The target is a DUF7718 domain-containing protein from Halorubrum.

Target sequence: MTRQSDFEYVYEADRVGGVVFQIGARADPSTNNPESFAAILFFELADGSRIEVAKVDNAEHDEGEIHLDRFYRETGADIKDFEVPISNLWEAEDHLNEHARTYGQTYLKNHGKGLRDEG

Starting minibinder: SMTPEQQEELEQRVEEFVEKMRELLAQLKKAGGEEAKEIISEIMAAYHEFRGFLLKLARRVAAQ

Predicted structure:
């Protein structure tokens, strides 16, 4: 697997259907002092393309509220979920790690045919 | 709670994690610059992977 250069660290969360789902974390100033952060559940295609399955962050919107992007959804994948019990980066990573199999399976079910057949 | 099989799995994963951390820390003591940064990344990755295993195990035990 290729380590993502914009993540402070990356680790494997689960393997589902021959796909390795990874979690990457980044934060400013750092994951030891994460005033803003992102934790991303993703996998890589054979050509090296990164596909994001779900993301928790507080940095990409003016409100600065922690939210979950549920990219695995068949519809409404661009709708942000602000009603999650996640208060910090470690809880964000724990959430994604705990649900990696479910979110990953759902992504592959909803979107996987297009990825496998067409690339 | 925890079944004998789950306890054996936990003990094995703890032993593996401790051994991996000993190896990485020994490497870190000898490393400088960019090599040290990469080893710290591996330490963080190993820690979070093990933590994820612990959380998943705890939830399985709670659900039994």
């Amino acid at each position: 697997m290729t380590r993502q250069s914009d993540f402070e660290y990356v680790y494997e969360a689960d393997r589902v259907g021959g796909v390795v789902f990874q979690i990457g974390a980044r934060a400013d100033p750092s994951t030891n002092n994460p005033e803003s952060f992102a934790a991303i559940l993703f996998f890589e295609l054979a050509d090296g393309s990164r596909i994001e399955v779900a993301k928790v962050d507080n940095a990409e919107h003016d409100e600065g509220e922690i939210h979950l992007d549920r990219f695995y959804r068949e519809t409404g994948a661009d709708i942000k979920d602000f009603e999650v019990p996640i208060s910090n980066l470690w809880e964000a990573e724990d959430h994604l790690n705990e649900h990696a199999r479910t979110y990953g399976q759902t992504y592959l079910k909803n979107h996987g045919k297009g990825l496998r057949d067409e690339g | 709670s925890m079944t004998p099989e789950q306890q054996e799995e936990l003990e094995q994963r703890v032993e593996e994690f401790v051994e991996k951390m000993r190896e990485l820390l020994a490497q870190l003591k000898k490393a400088g610059g960019e090599e040290a940064k990469e080893i710290i990344s591996e330490i963080m990755a190993a820690y979070h992977e093990f933590r994820g295993f612990l959380l998943k195990l705890a939830r399985r035990v709670a659900a039994q």

All the structures and binding outcomes here come from computation, and none has been measured.

## Trial 1: Position 45

What does A45G do in the binder's second helix?

Prediction: The substitution is predicted to boost binding greatly. Ala45 packs against the target's Tyr11, whereas glycine only grazes the strand residues Tyr9, Val10 and Tyr11. Glycine usually costs a helix some stability, but losing the methyl group may let this one settle closer to the strand. This becomes the best design so far.

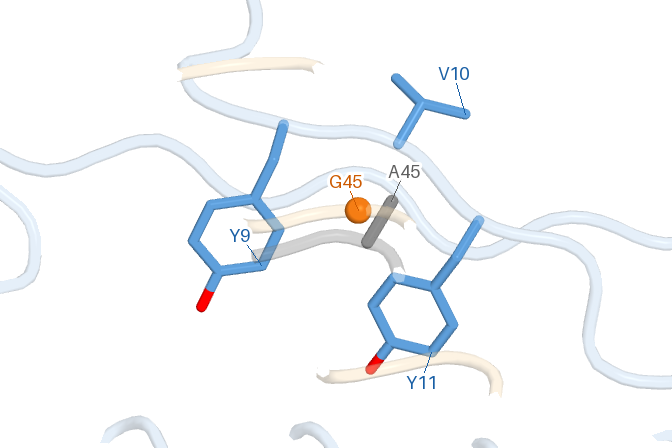
A45G beside target Tyr9, Val10 and Tyr11, with the old side chain in gray, the new in orange and target residues in blue. In every panel, a dashed line is a polar contact in that particular model; the text goes by what most predictions agree on, which may be fewer bonds.

## Trial 2: Position 56

How does K56R, which exchanges one positive side chain for another, fare?

Prediction: The design is far less likely to bind, by the model. Lys56 forms a salt bridge with the target's Asp14, packs on Asn97, and hydrogen-bonds to the Ala13 backbone and to both the side chain and backbone of Asn97. Arginine keeps only the bonds to Ala13 and the Asn97 side chain. Its broad, flat tip probably fits poorly where lysine's compact one reaches several partners. Lys56 stays.

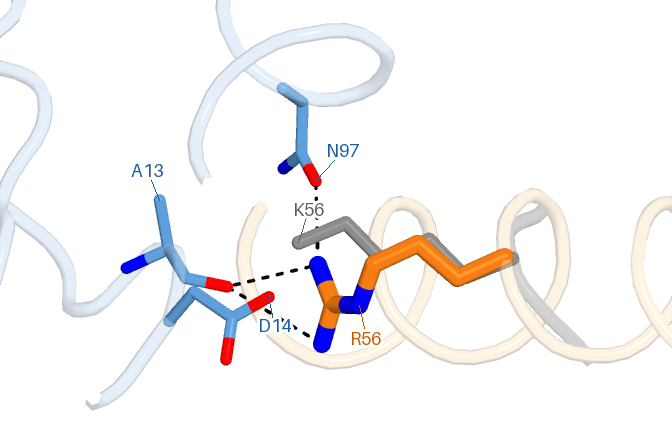
K56R with target Ala13, Asp14 and Asn97.

## Trial 3: Positions 45 and 51

What happens with two aromatic substitutions, G45W+R51Y?

Prediction: The calculation strongly disfavors the pair. It finds no reliable placement for the binder, so there are no new contacts to read. Tryptophan may crowd the strand beside Gly45, and tyrosine lacks the charge for Arg51's salt bridge to the target's Asp94. Either could matter, and both are dropped.

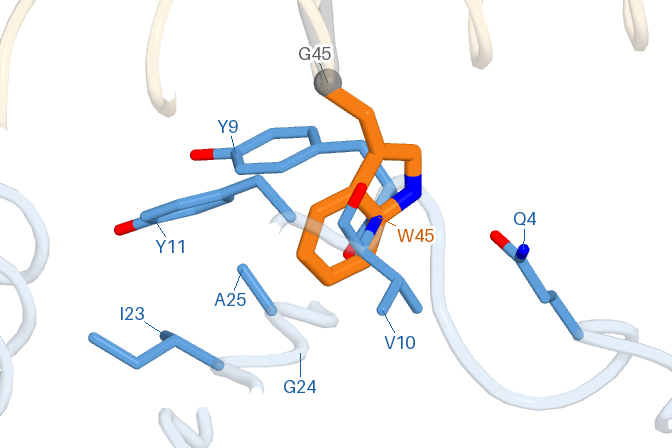
G45W, laid onto the earlier design's pose, near target Tyr9, Val10 and Tyr11.

## Trial 4: Along the second helix

Does M44L+E49Q+G52F+L55V change the picture?

Prediction: The predicted effect is positive. Gly52 hardly reaches the target's Asn97, but Phe52 packs against Trp90, Glu93, Asp94 and Asn97, covering a helical surface that glycine leaves open. Gln49 keeps the contact with target Tyr11 and replaces a like-charge encounter with Glu12 by a hydrogen bond to its backbone. Leu44 holds on to Tyr9 but not Glu8, and Val55 packs on Trp90 where leucine only brushed Asp94.

The salt bridge to target Asp94 also passes from the binder's Arg51 to Arg59, while Lys56 loses its links to Ala13 and Asp14. The phenylalanine is a plausible source of the gain, though this trial cannot separate the four substitutions. All are carried forward in the best design so far.

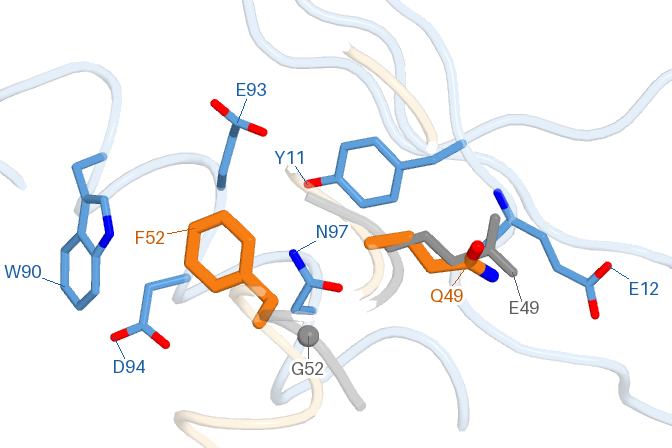
G52F and E49Q with target Tyr11, Glu12, Trp90, Glu93, Asp94 and Asn97.

## Trial 5: The last residue

What comes of Q64N, at the binder's C-terminus?

Prediction: Computed binding is essentially unchanged. Neither amide makes a lasting contact with the target from this loop, so shortening the side chain presumably has little to disturb. Gln64 is retained.

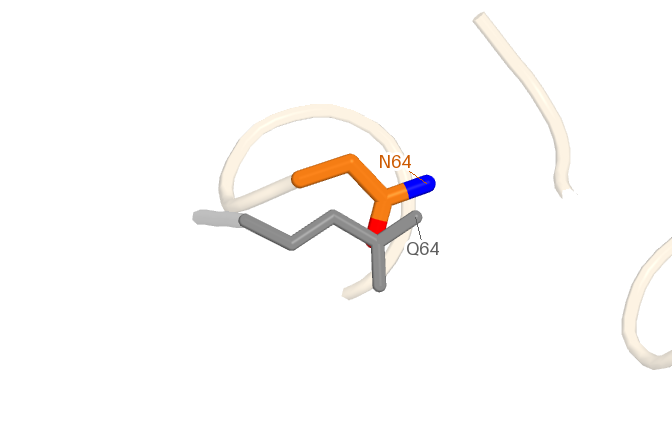
Q64N, with no target residue close enough to be drawn.

## Trial 6: Positions 38 and 52

How does the model respond to E38I+F52A?

Prediction: The pair is predicted to diminish binding. Ile38 gives up glutamate's contact with the target's Met1, and Ala52 keeps only Asn97 of phenylalanine's four partners. Other binder residues adjust: Tyr47 packs on Trp90, His48 hydrogen-bonds to Glu93, and Arg51 takes the Asp94 salt bridge back from Arg59. These additions apparently fall short of replacing the lost packing, and the variant is set aside.

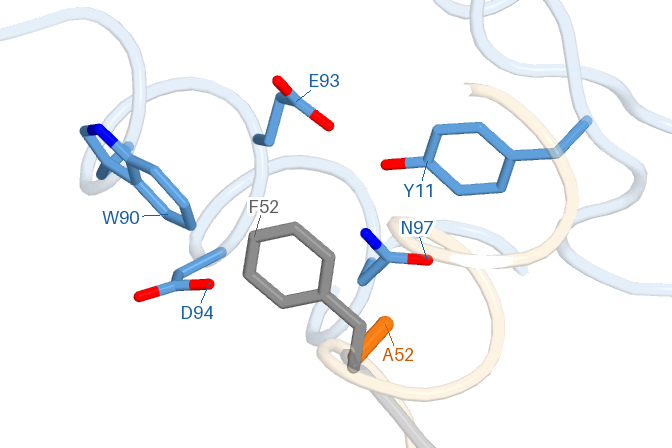
F52A with target Trp90, Glu93, Asp94 and Asn97.

## Trial 7: Four contact positions

What is the effect of E38M+L44N+V55K+R59Y?

Prediction: It is strongly negative, and the model cannot settle on a bound arrangement. Leu44 and Val55, which lie against the target's Tyr9 and Trp90, both turn polar, and Arg59 loses the charge that pairs with Asp94. The Glu38 contact with Met1 is also at stake. No single cause can be identified, and none of the four is kept.

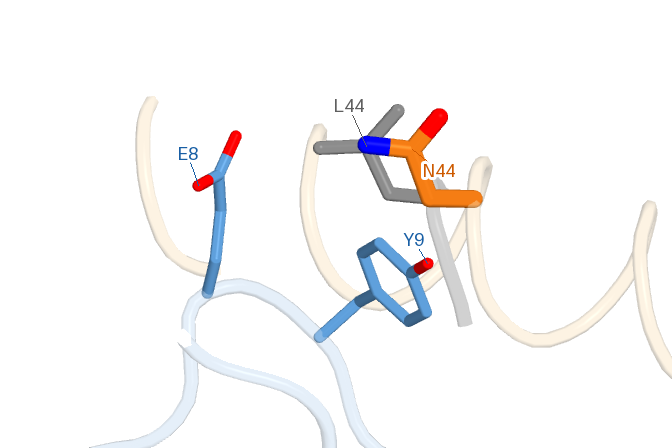
L44N beside target Glu8 and Tyr9.

## Trial 8: Positions 44 and 52

Where does L44M+F52A leave the design?

Prediction: It is less likely to bind, by the model. Methionine packs on the target's Tyr9 just as leucine does, while Ala52 again lets go of Trp90, Glu93 and Asp94. The binder's His48 gains its bond to Glu93, and the Asp94 salt bridge returns to Arg51. With the contact at 44 preserved, the missing ring is the likelier explanation. Leu44 and Phe52 remain.

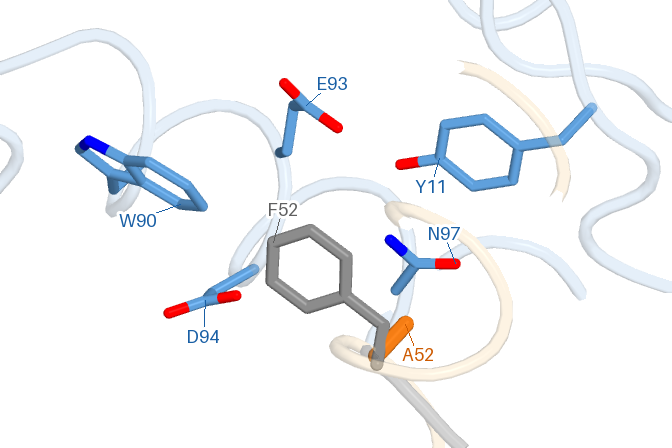
F52A near target Tyr11, Trp90, Glu93, Asp94 and Asn97.

## Trial 9: Positions 41 to 45

What follows from S41F+E42M+L44E+G45S?

Prediction: A large drop in binding is predicted, with no dependable model of the complex. Phenylalanine cannot make Ser41's hydrogen bond to the backbone of target Glu8, glutamate puts a negative charge where Leu44 meets Tyr9, and serine adds bulk at 45. Glu42 has no stable contact to lose. The other three are all suspects, and the whole set is discarded.

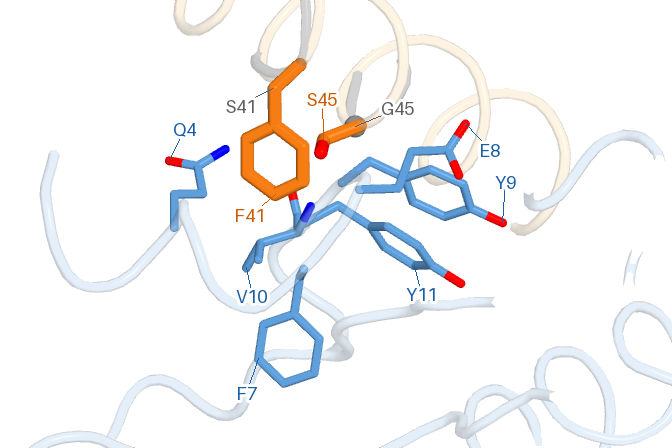
S41F and G45S, laid onto the earlier design's pose, along target Glu8, Tyr9, Val10 and Tyr11.

## Trial 10: A methionine at 45

What does G45M do on its own?

Prediction: The calculation strongly disfavors it and no longer places the binder with confidence. Gly45 lies just against the target's Tyr9, Val10 and Tyr11, and here nothing else has changed. Since even alanine does much worse than glycine, the natural inference is that there is no room for a side chain, however flexible. Gly45 stays.

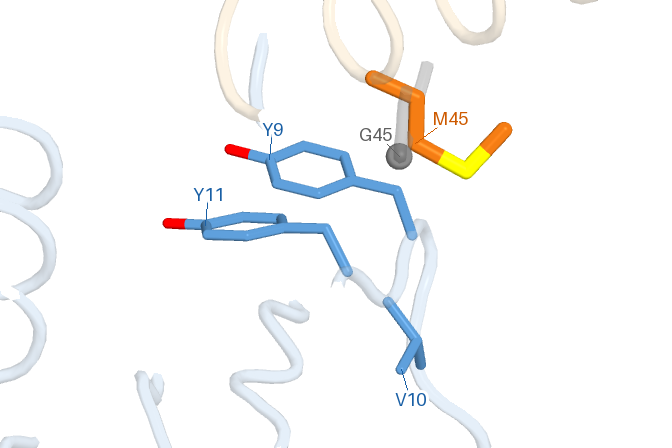
G45M facing target Tyr9, Val10 and Tyr11.

## Trial 11: Positions 38, 48, 49 and 52

How does E38F+H48Q+Q49K+F52A compare with the best design so far?

Prediction: This combination is predicted to diminish binding sharply. Phe38 loses the target's Met1, Lys49 keeps Tyr11 but drops the Glu12 backbone bond, and Ala52 touches only Asn97. Gln48 still packs on Tyr9 and Tyr11, though without histidine's ring. The binder's Tyr47 picks up Trp90, and Arg51 replaces Arg59 at Asp94. The fall is steeper than in the earlier Ala52 variants, suggesting an added cost from the other substitutions. None is adopted.

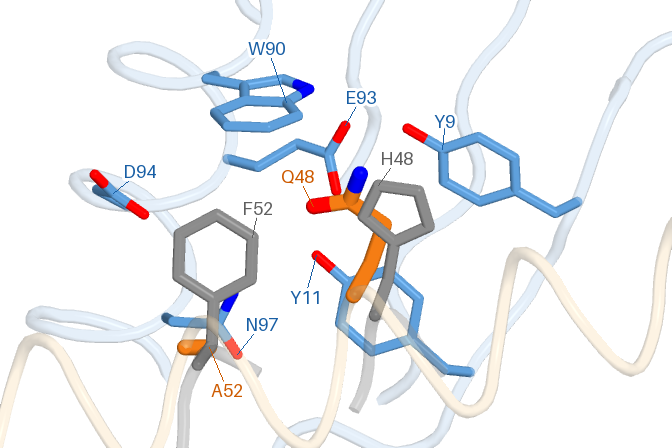
H48Q and F52A with target Tyr9, Tyr11, Trp90, Glu93, Asp94 and Asn97.

## Trial 12: Positions 41 and 45

What about S41N+G45V?

Prediction: The design becomes far less likely to bind, by the model, which yields no trustworthy complex. Both substitutions enlarge small residues facing the target's strand. Branched valine fits the idea of crowding at 45, and asparagine may fail to reproduce serine's bond to the Glu8 backbone. Their shares cannot be separated, and both are left behind.

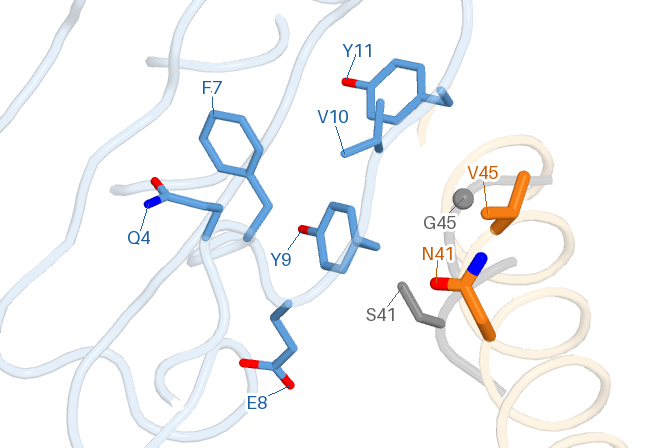
S41N and G45V along target Glu8, Tyr9, Val10 and Tyr11.

## Trial 13: Positions 38, 39, 44 and 52

What does the calculation make of E38I+I39V+L44M+F52A?

Prediction: The set is disfavored. Position 39 has no persistent contact either way, Ile38 loses the target's Met1, and Met44 touches Glu8 as well as Tyr9. Ala52 again retains only Asn97, with the Asp94 salt bridge shifting from binder Arg59 to Arg51. The extra contact at 44 seems too little to offset the losses, so the best design so far stands.

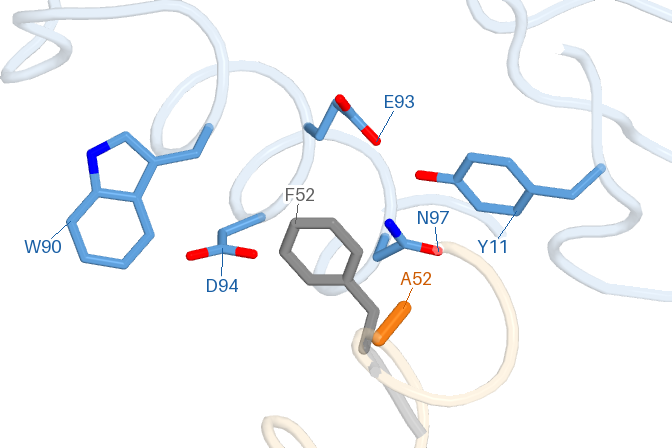
F52A opposite target Trp90, Glu93, Asp94 and Asn97.

## Trial 14: Positions 52 and 62

How does F52A+A62E turn out?

Prediction: The predicted effect is negative. Residue 62 makes no regular target contact as alanine or glutamate, making this the clearest look at position 52. Ala52 loses Trp90, Glu93 and Asp94, and binder Arg59 loses its salt bridge, although Tyr47 gains Trp90 and His48 gains Glu93. F52A is never tested alone, but every variant carrying it falls behind, which points to the value of the ring. Neither substitution is kept.

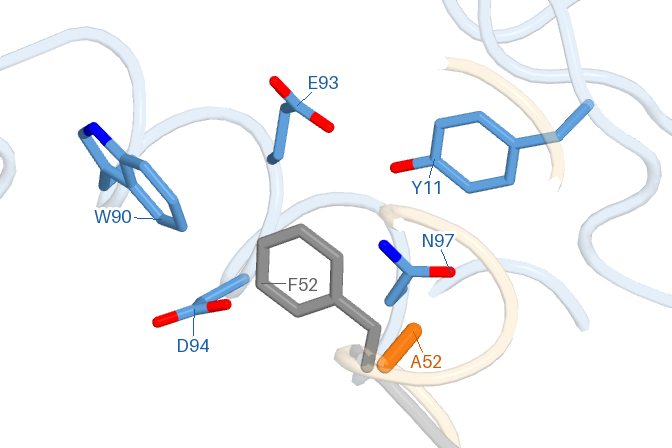
F52A among target Tyr11, Trp90, Glu93, Asp94 and Asn97.

## Trial 15: Three isoleucines and a tyrosine

What results from E38I+S41I+E42I+R59Y?

Prediction: The calculation disfavors it by a wide margin. Ile41 trades serine's bond to the target's Glu8 backbone for packing on Gln4, Tyr9 and Val10. Ile38 moves from Met1 to Gln4, and Ile42 skims Val10. Tyr59 loses the Asp94 salt bridge, which binder Lys56 takes up while losing its Asn97 backbone bond. Phe52 also slips off Asn97 and Arg51 off Trp90, though His48 gains Glu93. The new hydrophobic contacts may come at the price of a well-seated helix. The variant is dropped.

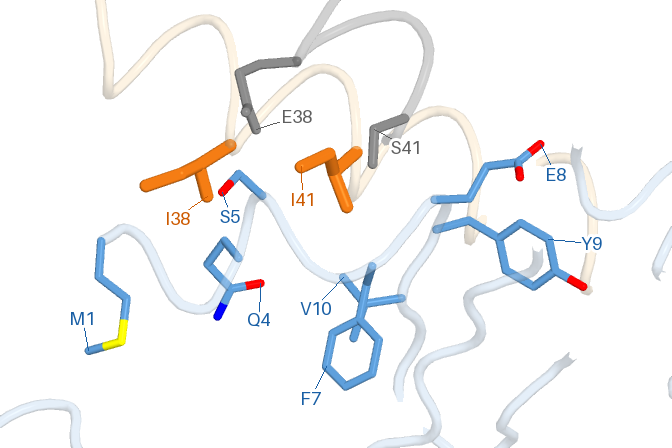
S41I and E38I with target Met1, Gln4, Glu8, Tyr9 and Val10.

## Trial 16: Position 49

What happens when Q49E restores the starting residue?

Prediction: The model sees about the same likelihood of binding. Glutamate still packs on the target's Tyr11, but loses the Glu12 backbone bond and brings a like charge near Glu12. That sounds costly, and the contacts do not explain why it is tolerated. It does suggest that E49Q contributes little to the gain in trial 4. Gln49 is retained.

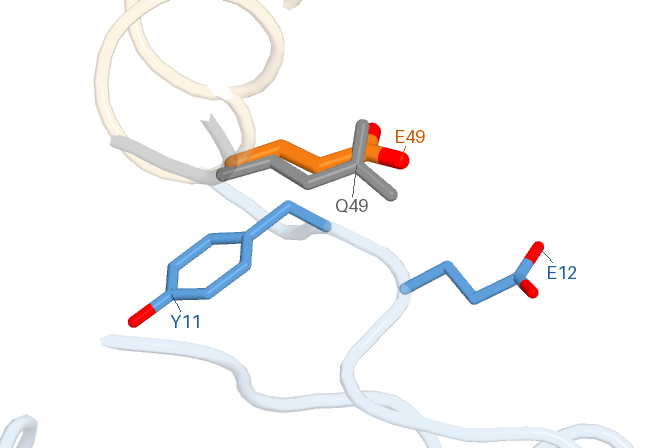
Q49E beside target Tyr11 and Glu12.

## Trial 17: Positions 44, 51, 52 and 56

How does L44K+R51H+F52Y+K56E perform?

Prediction: Together they are predicted to diminish binding. Lys44 keeps the target's Tyr9 and adds a salt bridge to Glu8, His51 stays on Trp90, and binder His48 gains Glu93. Tyr52 hydrogen-bonds to the Asp94 backbone but leaves Trp90. Glu56 loses all steady contact, including lysine's hold on Asn97. A negative charge facing this acidic surface is a plausible liability, though it is not isolated here. All four are set aside.

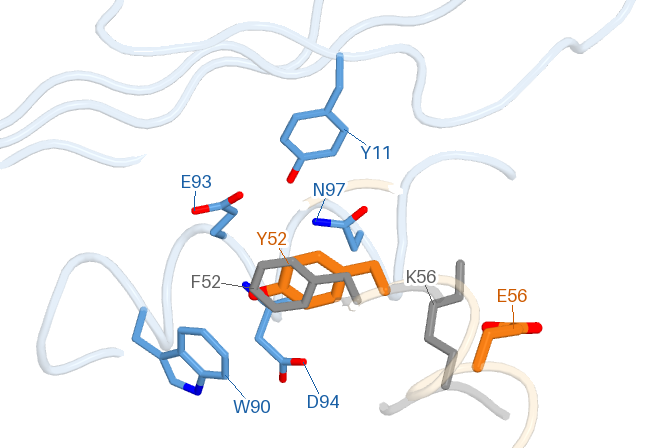
F52Y and K56E with target Trp90, Glu93, Asp94 and Asn97.

## Trial 18: Positions 25 and 51

What does L25F+R51M bring?

Prediction: The pair is favored by the calculation. Residue 25, in the binder's first helix, has no sustained target contact before or after. Met51 touches the target's Trp90 more lightly than arginine does, and binder His48 gains a hydrogen bond to Glu93. That bond also appears in disfavored variants, so the contacts leave the gain largely unexplained. Altered packing within the binder is one possibility. Both substitutions are carried forward.

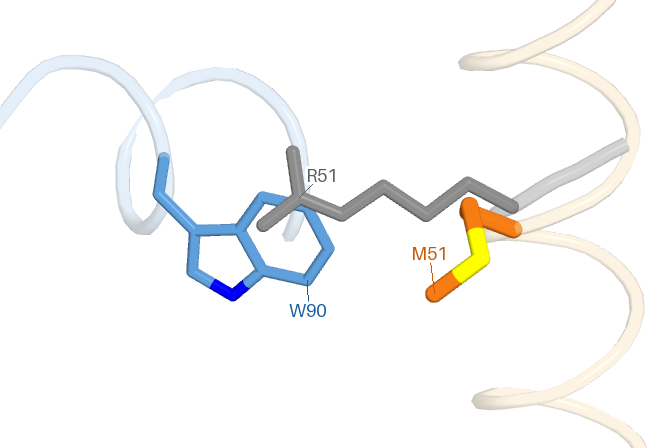
R51M beside target Trp90.

## The final design

The best design overall carries L25F+M44L+A45G+E49Q+R51M+G52F+L55V. It has a confidently modelled interface and is predicted to be far more likely to bind than the starting design.

Final sequence: SMTPEQQEELEQRVEEFVEKMRELFAQLKKAGGEEAKEIISEILGAYHQFMFFLVKLARRVAAQ

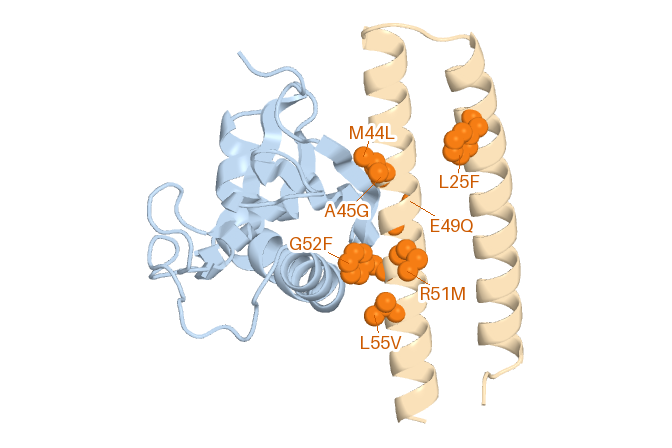
The final complex, with the target in pale blue, the binder in pale orange and side chains that differ from the start as orange spheres.

## What this target wants

The predictions favor a binder helix that lies close against the target's Glu8 to Glu12 strand and also covers the helical surface from Trp90 to Asn97. On the strand side, the clearest preference is glycine at binder position 45. Around it, the favored design uses a small serine at 41 to bond to the Glu8 backbone, leucine at 44 against Tyr9, and histidine at 48 to pack on Tyr9 and Tyr11 and hydrogen-bond to Tyr9 and Glu93. Position 49 rests on Tyr11 and accepts glutamine or glutamate.

On the helical side, the model favors a broad phenylalanine ring at binder position 52, lysine at 56 against target Asn97, and arginine at 59 paired with Asp94. Position 51 need not be charged, at least alongside Phe25.

The calculations argue most directly against a side chain at 45 and arginine at 56, and consistently against alanine at 52. Larger residues at 41, glutamate at 56 and tyrosine at 59 also look best avoided, although that evidence comes only from combined substitutions.